Student: The target is a hemerythrin domain-containing protein from Lachnospiraceae, with this sequence: MLIQSYIETHKKIAAQVEAITKLISSGSIEDNAFDIGREISRLSGLLNVHLNSEDRYLYPKLLESNDSSVKTLAKRYQDEMGGLIGEFNKFKSRYNTKTGILENKEGLAREWNGIVRKLSQRIEREEKELYTKFERM

The starting minibinder is: NPESPRERLIRAIRSLIREARKLKKEKKDEETRVIIEILLDNLAELLDAAFSIDDDDDDDEDLEAPEGELEGFEEFFEEIKNQ

This is the structural model for those sequences.
């Protein structure tokens, strides 16, 4: 039940990531700046609650596992969480306004691609490795 | 006087807080209750940010970020409700 809810939230996150990516790469950033900022903020709300839920509930439960490989993996993900949240929040504060976006259009695309890579990798690992182990507990 | 955009944001945040608190009373499992508490913590921070927006600043863009974040919290809340 909980894991299925997290998987559904991952689908919503992926849809937001795709929407933002299209806005940045298709058409004019100048014309899309308001939509880019709005979609970044919507992603921020969804992502912050989701990641905080994993950090405060899911990972502590996994750290109680009798399986040392599960504990090692969960510890790694937990240690990386602050960095991921921090990087996203820096990105958001830089680019959640039209002015910020227009001042650094090349930086926007580059920094966004970095966020996408890290977030996509984490989501994939969670679903392939961690969620299945939680369900077996 | 008509409700300002900031006042509408504050009302919407408070409305979601009330709905989340109501759902928390209805849900018995630890997982769902913890997740709702996390949502409530985030909503409290957003409410504080909304109160901090300066009326002397005529820039409507100050409201766009917290409005977008609220939409994200609303999407998450709908997922919790459907469990």
């Amino acid at each position: 039940m909980l894991i299925q809810s997290y998987i559904e939230t991952h689908k919503k996150i992926a849809a937001q990531v795709e929407a933002i990516t299209k806005l940045i790469s298709s058409g004019s950033i100048e014309d899309n700046a308001f939509d880019i900022g709005r979609e970044i903020s919507r992603l921020s709300g969804l992502l912050n609650v989701h990641l905080n839920s994993e950090d405060r509930y899911l990972y502590p439960k996994l750290l109680e596992s009798n399986d040392s490989s599960v504990k090692t993996l969960a510890k790694r993900y937990q240690d990386e969480m602050g960095g991921l949240i921090g990087e996203f929040n820096k990105f958001k504060s830089r680019y959640n306004t039209k002015t910020g976006i227009l001042e650094n259009k090349e930086g926007l695309a580059r920094e966004w691609n970095g966020i996408v890579r890290k977030l996509s990798q984490r989501i994939e690992r969670e679903e392939k490795e961690l969620y299945t182990k939680f369900e077996r507990m | 006087n008509p409700e300002s955009p900031r006042e509408r944001l504050i009302r919407a945040i408070r409305s979601l807080i009330r709905e989340a608190r109501k759902l928390k009373k209805e849900k018995k499992d630890e997982e769902t209750r913890v997740i709702i508490e996390i949502l409530l913590d985030n909503l409290a921070e957003l409410l504080d940010a909304a109160f901090s927006i300066d009326d002397d600043d005529d820039d409507d863009e100050d409201l766009e970020a917290p409005e977008g974040e609220l939409e994200g919290f609303e999407e998450f809340f709908e997922e919790i409700k459907n469990q």

Tutor: The structures and binding effects here are all computed predictions, with no experimental measurements behind them.

Student: The first step is I35E, in the binder's second helix, where I35 rests against target L2. Is binding enhanced?

Tutor: No, it is predicted to be essentially unaltered, so the starting design remains the current lead. The glutamate only grazes target L2, S5, Y6 and S53, which suggests the isoleucine's contact contributes little.

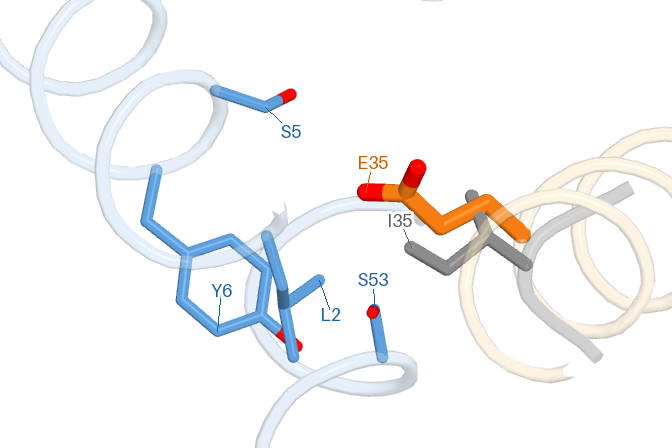
I35E near target L2, S5, Y6 and S53, with the old side chain gray, the new one orange and target residues blue. Dashes in these pictures mark polar contacts in a single prediction; the discussion ignores those that don't recur across predictions.

Student: In the binder's third helix, G68 brushes target R38, S41 and R42, while E79 lies against the like-charged target E8. Should I prioritize G68Q with E79R?

Tutor: No, predicted binding falls sharply, and no reliable bound structure emerges. Arginine looks suited to E8, but glutamine may crowd the glycine's spot. The two effects can't be separated.

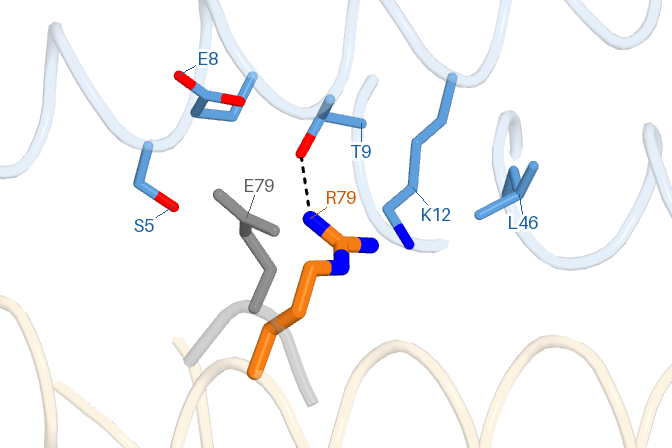
E79R with target S5, E8, T9, K12 and L46.

Student: Binder I38, in helix 2, sits against target N52, S53 and R56. Should I38Y go into the affinity-maturation round?

Tutor: No, it seems to undermine predicted binding severely, leaving the placement uncertain. The ring is probably too large for this site.

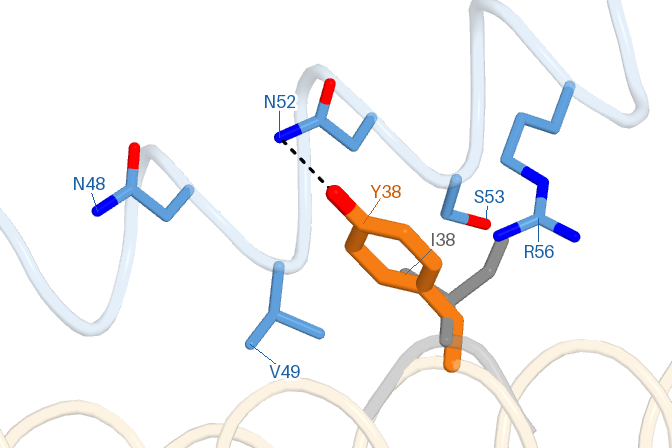
I38Y with target V49, N52, S53 and R56.

Student: Binder V34 contacts target Y57, and G72 skims target R42, G45 and L46. Do V34M and G72D enhance binding?

Tutor: No, modelled binding is greatly diminished, with no dependable complex. Aspartate may force charge and bulk into a tight gap between helices, though the methionine could also be responsible.

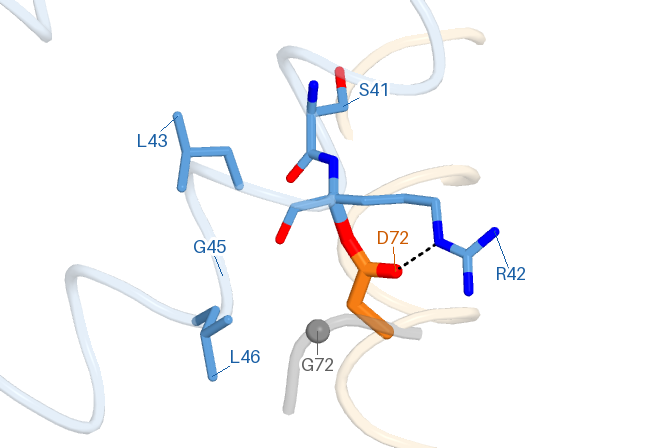
G72D with target R42, G45 and L46.

Student: Binder E31 touches target L2 and hydrogen-bonds to Y57; E75 is loosely near target K12, R42 and L46. Should I prioritize E31V with E75R?

Tutor: No, predicted binding falls. Valine keeps both neighbors but loses the hydrogen bond. Arginine gains one to target Q16, yet approaches the positive R42. Either the lost bond or repulsion could matter.

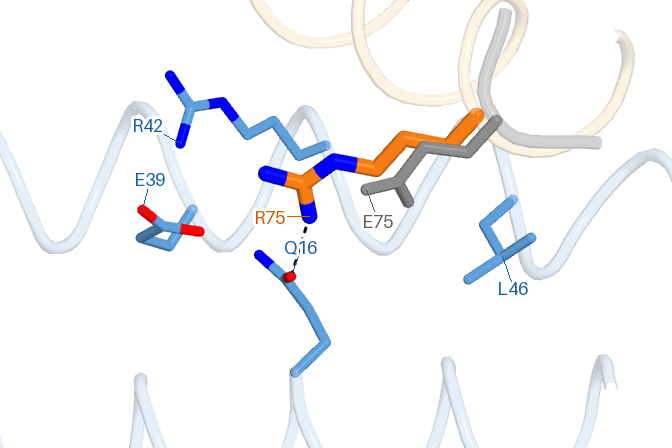
E75R with target Q16, E39, R42 and L46.

Student: Binder E71 forms a salt bridge with target R38 and leans on R42, while the terminal Q83 grazes target M1 and S5. Should E71N with Q83K go into maturation?

Tutor: No, the pair seems to undermine modelled binding. Asparagine retains R42 but loses the salt bridge, and lysine finds no lasting partner. Removing an acid beside the arginines is a plausible, unisolated cause.

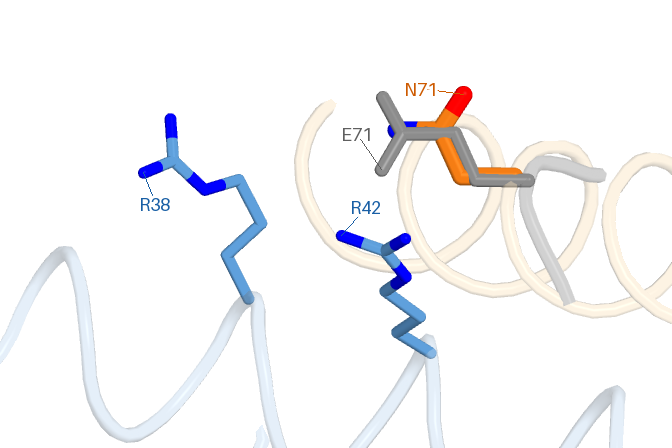
E71N with target R38 and R42.

Student: Binder G68 only brushes target R38, S41 and R42. Does G68A alone enhance binding?

Tutor: No, the prediction is essentially unaltered, so it isn't kept. The methyl fits against all three, but binder E69 loses its contact with target S41, perhaps offsetting that.

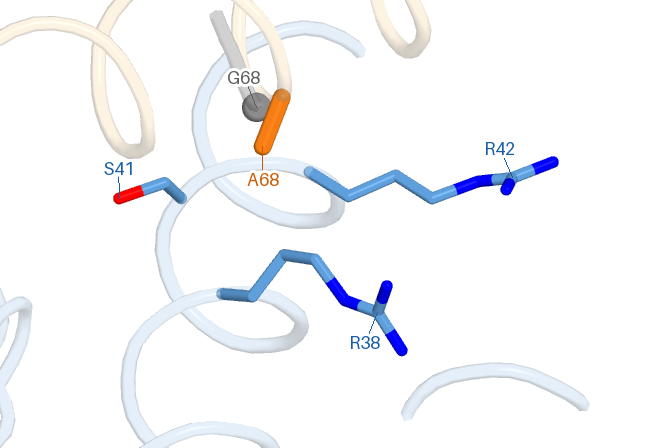
G68A with target R38, S41 and R42.

Student: Should I prioritize E31F with I38D? Binder E31 meets target L2 and Y57, and I38 meets target N52, S53 and R56.

Tutor: No, predicted binding falls steeply. Phenylalanine adds target Y6 but cannot hydrogen-bond to Y57. Aspartate forms a salt bridge with R56 while giving up N52 and S53. The new contacts probably don't repay those losses.

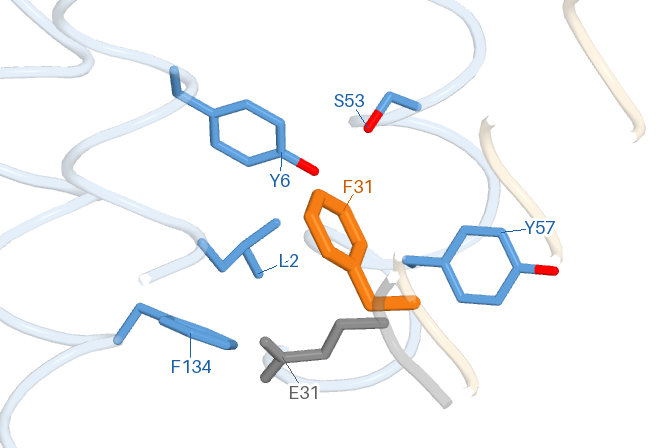
E31F with target L2, Y6 and Y57.

Student: Should I38S, replacing that same isoleucine against target N52, S53 and R56, go into maturation?

Tutor: No, it seems to undermine predicted binding. Serine contacts N52 and S53, with a backbone-involving hydrogen bond to N52, and binder E37 now pairs with R56. With tyrosine also unfavorable, I infer that this site prefers a medium-sized hydrophobic residue.

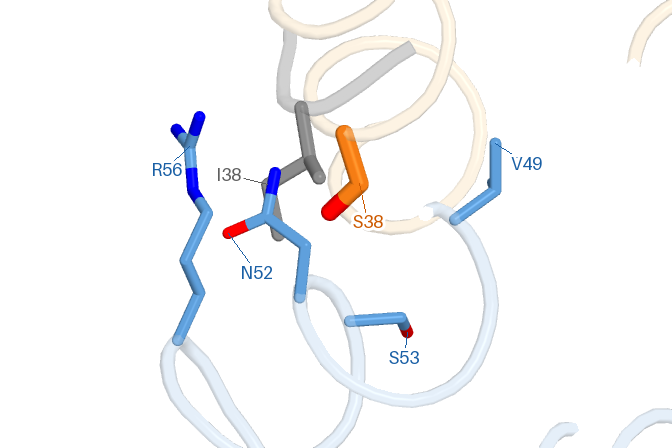
I38S with target V49, N52, S53 and R56.

Student: Binder A65, in helix 3, lightly touches target S41 and N96, as Q83 does target M1 and S5. Do A65R and Q83R enhance binding?

Tutor: No, computed binding is diminished. The arginines reach N96 and S5, respectively, but form no salt bridges. These contacts don't explain the decline.

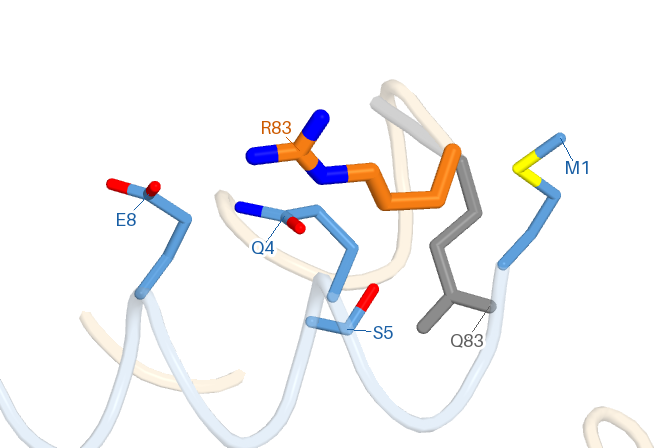
Q83R with target M1, Q4, S5 and E8.

Student: Binder E30, in helix 2, has no persistent partner on the target. Should I prioritize E30Y?

Tutor: No, predicted binding falls sharply, and the binder can't be placed reliably. The starting contacts don't explain this, though the acid's charge may help near target R56 and K61.

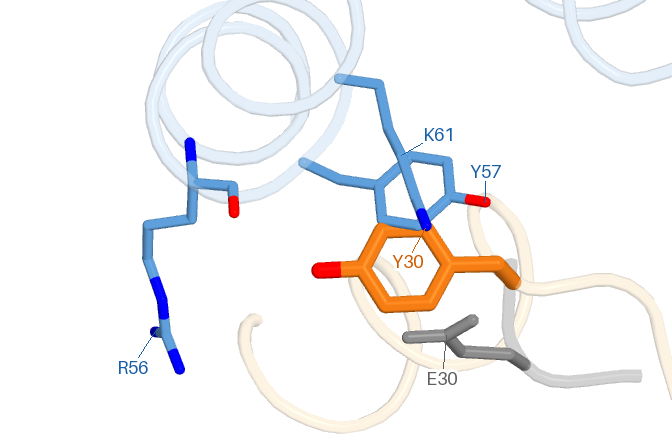
E30Y, overlaid on the earlier design's pose, with target R56, Y57 and K61.

Student: Should I35Y, at the binder isoleucine touching target L2, go into maturation?

Tutor: No, it seems to undermine modelled binding badly, even though tyrosine reaches target L2, Y6 and S53. Since glutamate is tolerated, the rigid ring's bulk is a likelier problem than polarity.

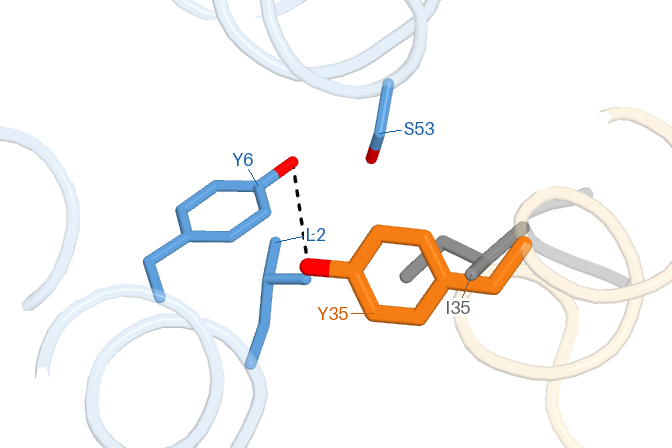
I35Y with target L2, Y6 and S53.

Student: Binder V34 rests on target Y57, and G68 skims target R38, S41 and R42. Does V34F with G68A enhance binding?

Tutor: Yes, predicted binding is enhanced, and this becomes the current lead. Binder F34 spans target R56 and Y57, while A68 settles against its three neighbors. G68A alone is neutral, which points to the ring or the combination. Aromatic rings often sit well against arginine and tyrosine.

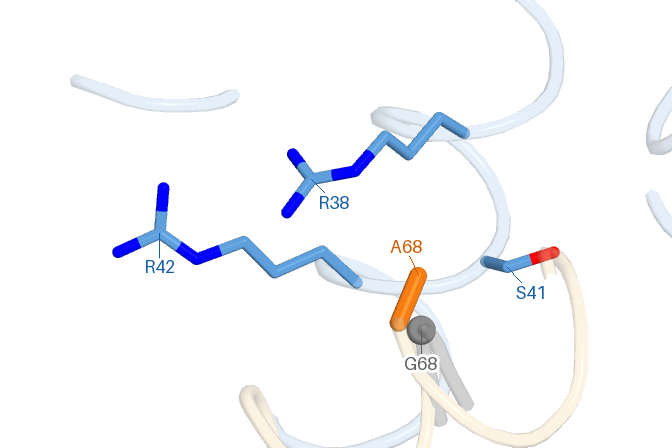
G68A with target R38, S41 and R42.

Student: Binder D41, in helix 2, makes a salt bridge with target R56. Should I prioritize D41E?

Tutor: Yes, predicted binding rises, so it joins the current lead. The bridge persists, with small contact shifts elsewhere. Glutamate may reach the arginine more comfortably, and it generally suits helices better than aspartate.

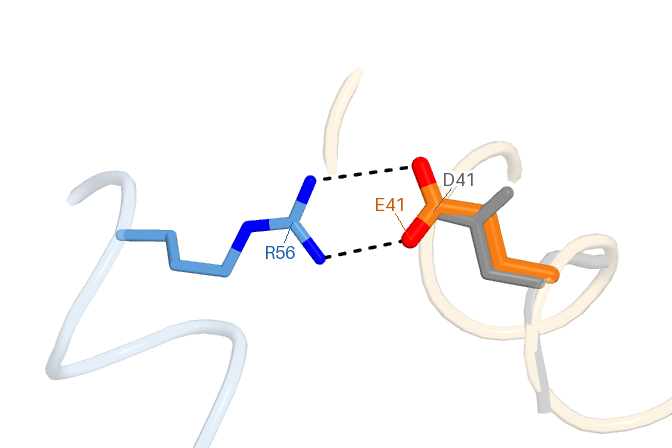
D41E with target R56.

Student: In this lead, E31 touches target L2 and Y57, and E64, in helix 3, touches the target's F34. Should E31L with E64H go into maturation?

Tutor: They're optional, as modelled binding seems unaffected, and the lead stays. Both keep their partners and leucine adds target F134, but a salt bridge from binder E30 to target K61 disappears. Gains and losses may cancel.

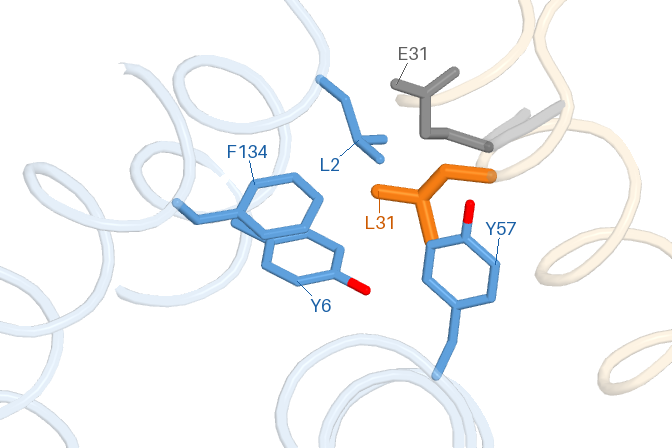
E31L with target L2, Y6, Y57 and F134.

Student: Does E31L, again beside target L2 and Y57, enhance binding when paired with S15R? Binder S15, in helix 1, makes no regular contact.

Tutor: No, the prediction is essentially unaltered, and neither is kept. Arginine stays off the target, leucine retains both neighbors, and the E30 bridge is lost again. Leucine appears tolerated without offering an advantage.

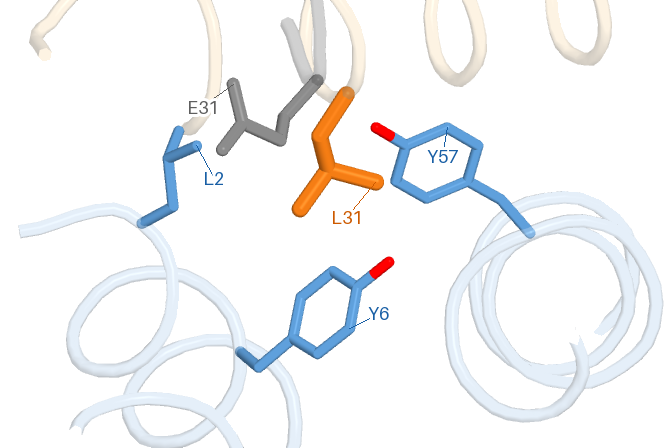
E31L with target L2, Y6 and Y57.

Student: Binder E79 now lies against target S5 and E8 and forms a salt bridge with K12; Q83 touches S5. Should I prioritize E79I with Q83N?

Tutor: Yes, predicted binding rises, and both enter the current lead. Isoleucine covers target S5, E8 and T9, while asparagine just brushes target M1, Q4 and S5. Replacing an acid beside E8 with a nonpolar surface may outweigh the lost bridge, but neither mutation is isolated.

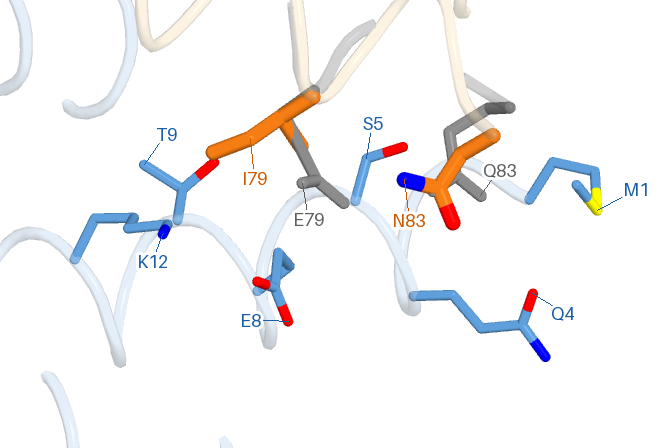
E79I and Q83N with target M1, Q4, S5, E8, T9 and K12.

Student: Binder N42 contacts target V49, while E75 lies on target L46 and forms a salt bridge with K12. Should N42Q with E75I go into maturation?

Tutor: They're optional; predicted binding seems unaffected, so the lead stands. Glutamine leaves V49 and grazes target N48 and N52. Isoleucine trades the bridge for contact across target K12, R42 and L46, possibly an even exchange.

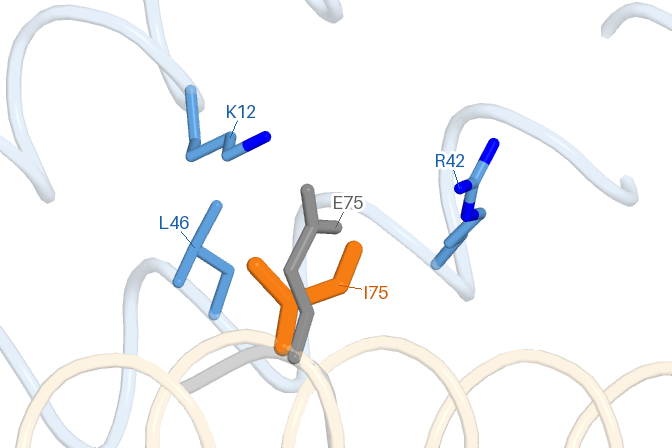
E75I with target K12, R42 and L46.

Student: Which design is best overall?

Tutor: The one carrying V34F, D41E, G68A, E79I and Q83N, predicted to bind far better than the start, with a confidently modelled interface: NPESPRERLIRAIRSLIREARKLKKEKKDEETRFIIEILLENLAELLDAAFSIDDDDDDDEDLEAPEAELEGFEEFFEIIKNN

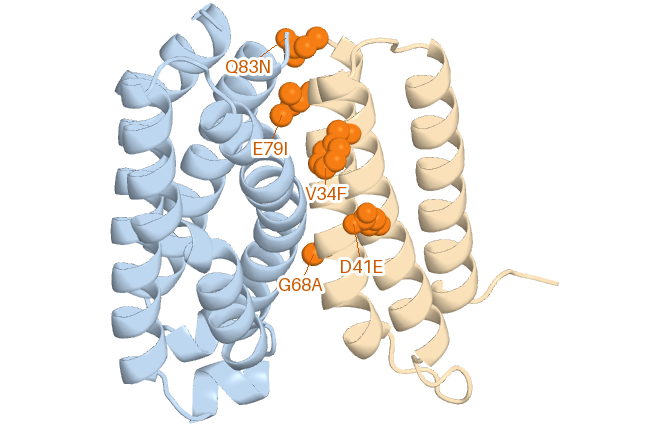
The final complex, with the target pale blue, the binder pale orange and the changed side chains as orange spheres.

Student: What does this target want from a binder?

Tutor: The predictions favor two helices with a hydrophobic center. Binder I38, L39, F73 and F76 gather around target V49, though only position 38 is varied here, and isoleucine fares best. They also favor an aromatic at binder 34 against target R56 and Y57 and, less certainly, a nonpolar residue at 79 beside target E8 and T9.

Around that center, acids meet the target's positive residues: binder E41 with R56, E30 with K61, E69 with K92, E71 with R42 and, more dispensably, E75 with K12. Binder positions 68 and 72 appear safest kept small.

The predictions argue against tyrosine at binder 30, 35 or 38, and against shrinking 38 to serine. Every variant adding arginine or lysine along the third helix or tail also fares worse, although each carries another mutation. Extra contacts alone are a poor guide, so look at whether a side chain's size and charge suit its site.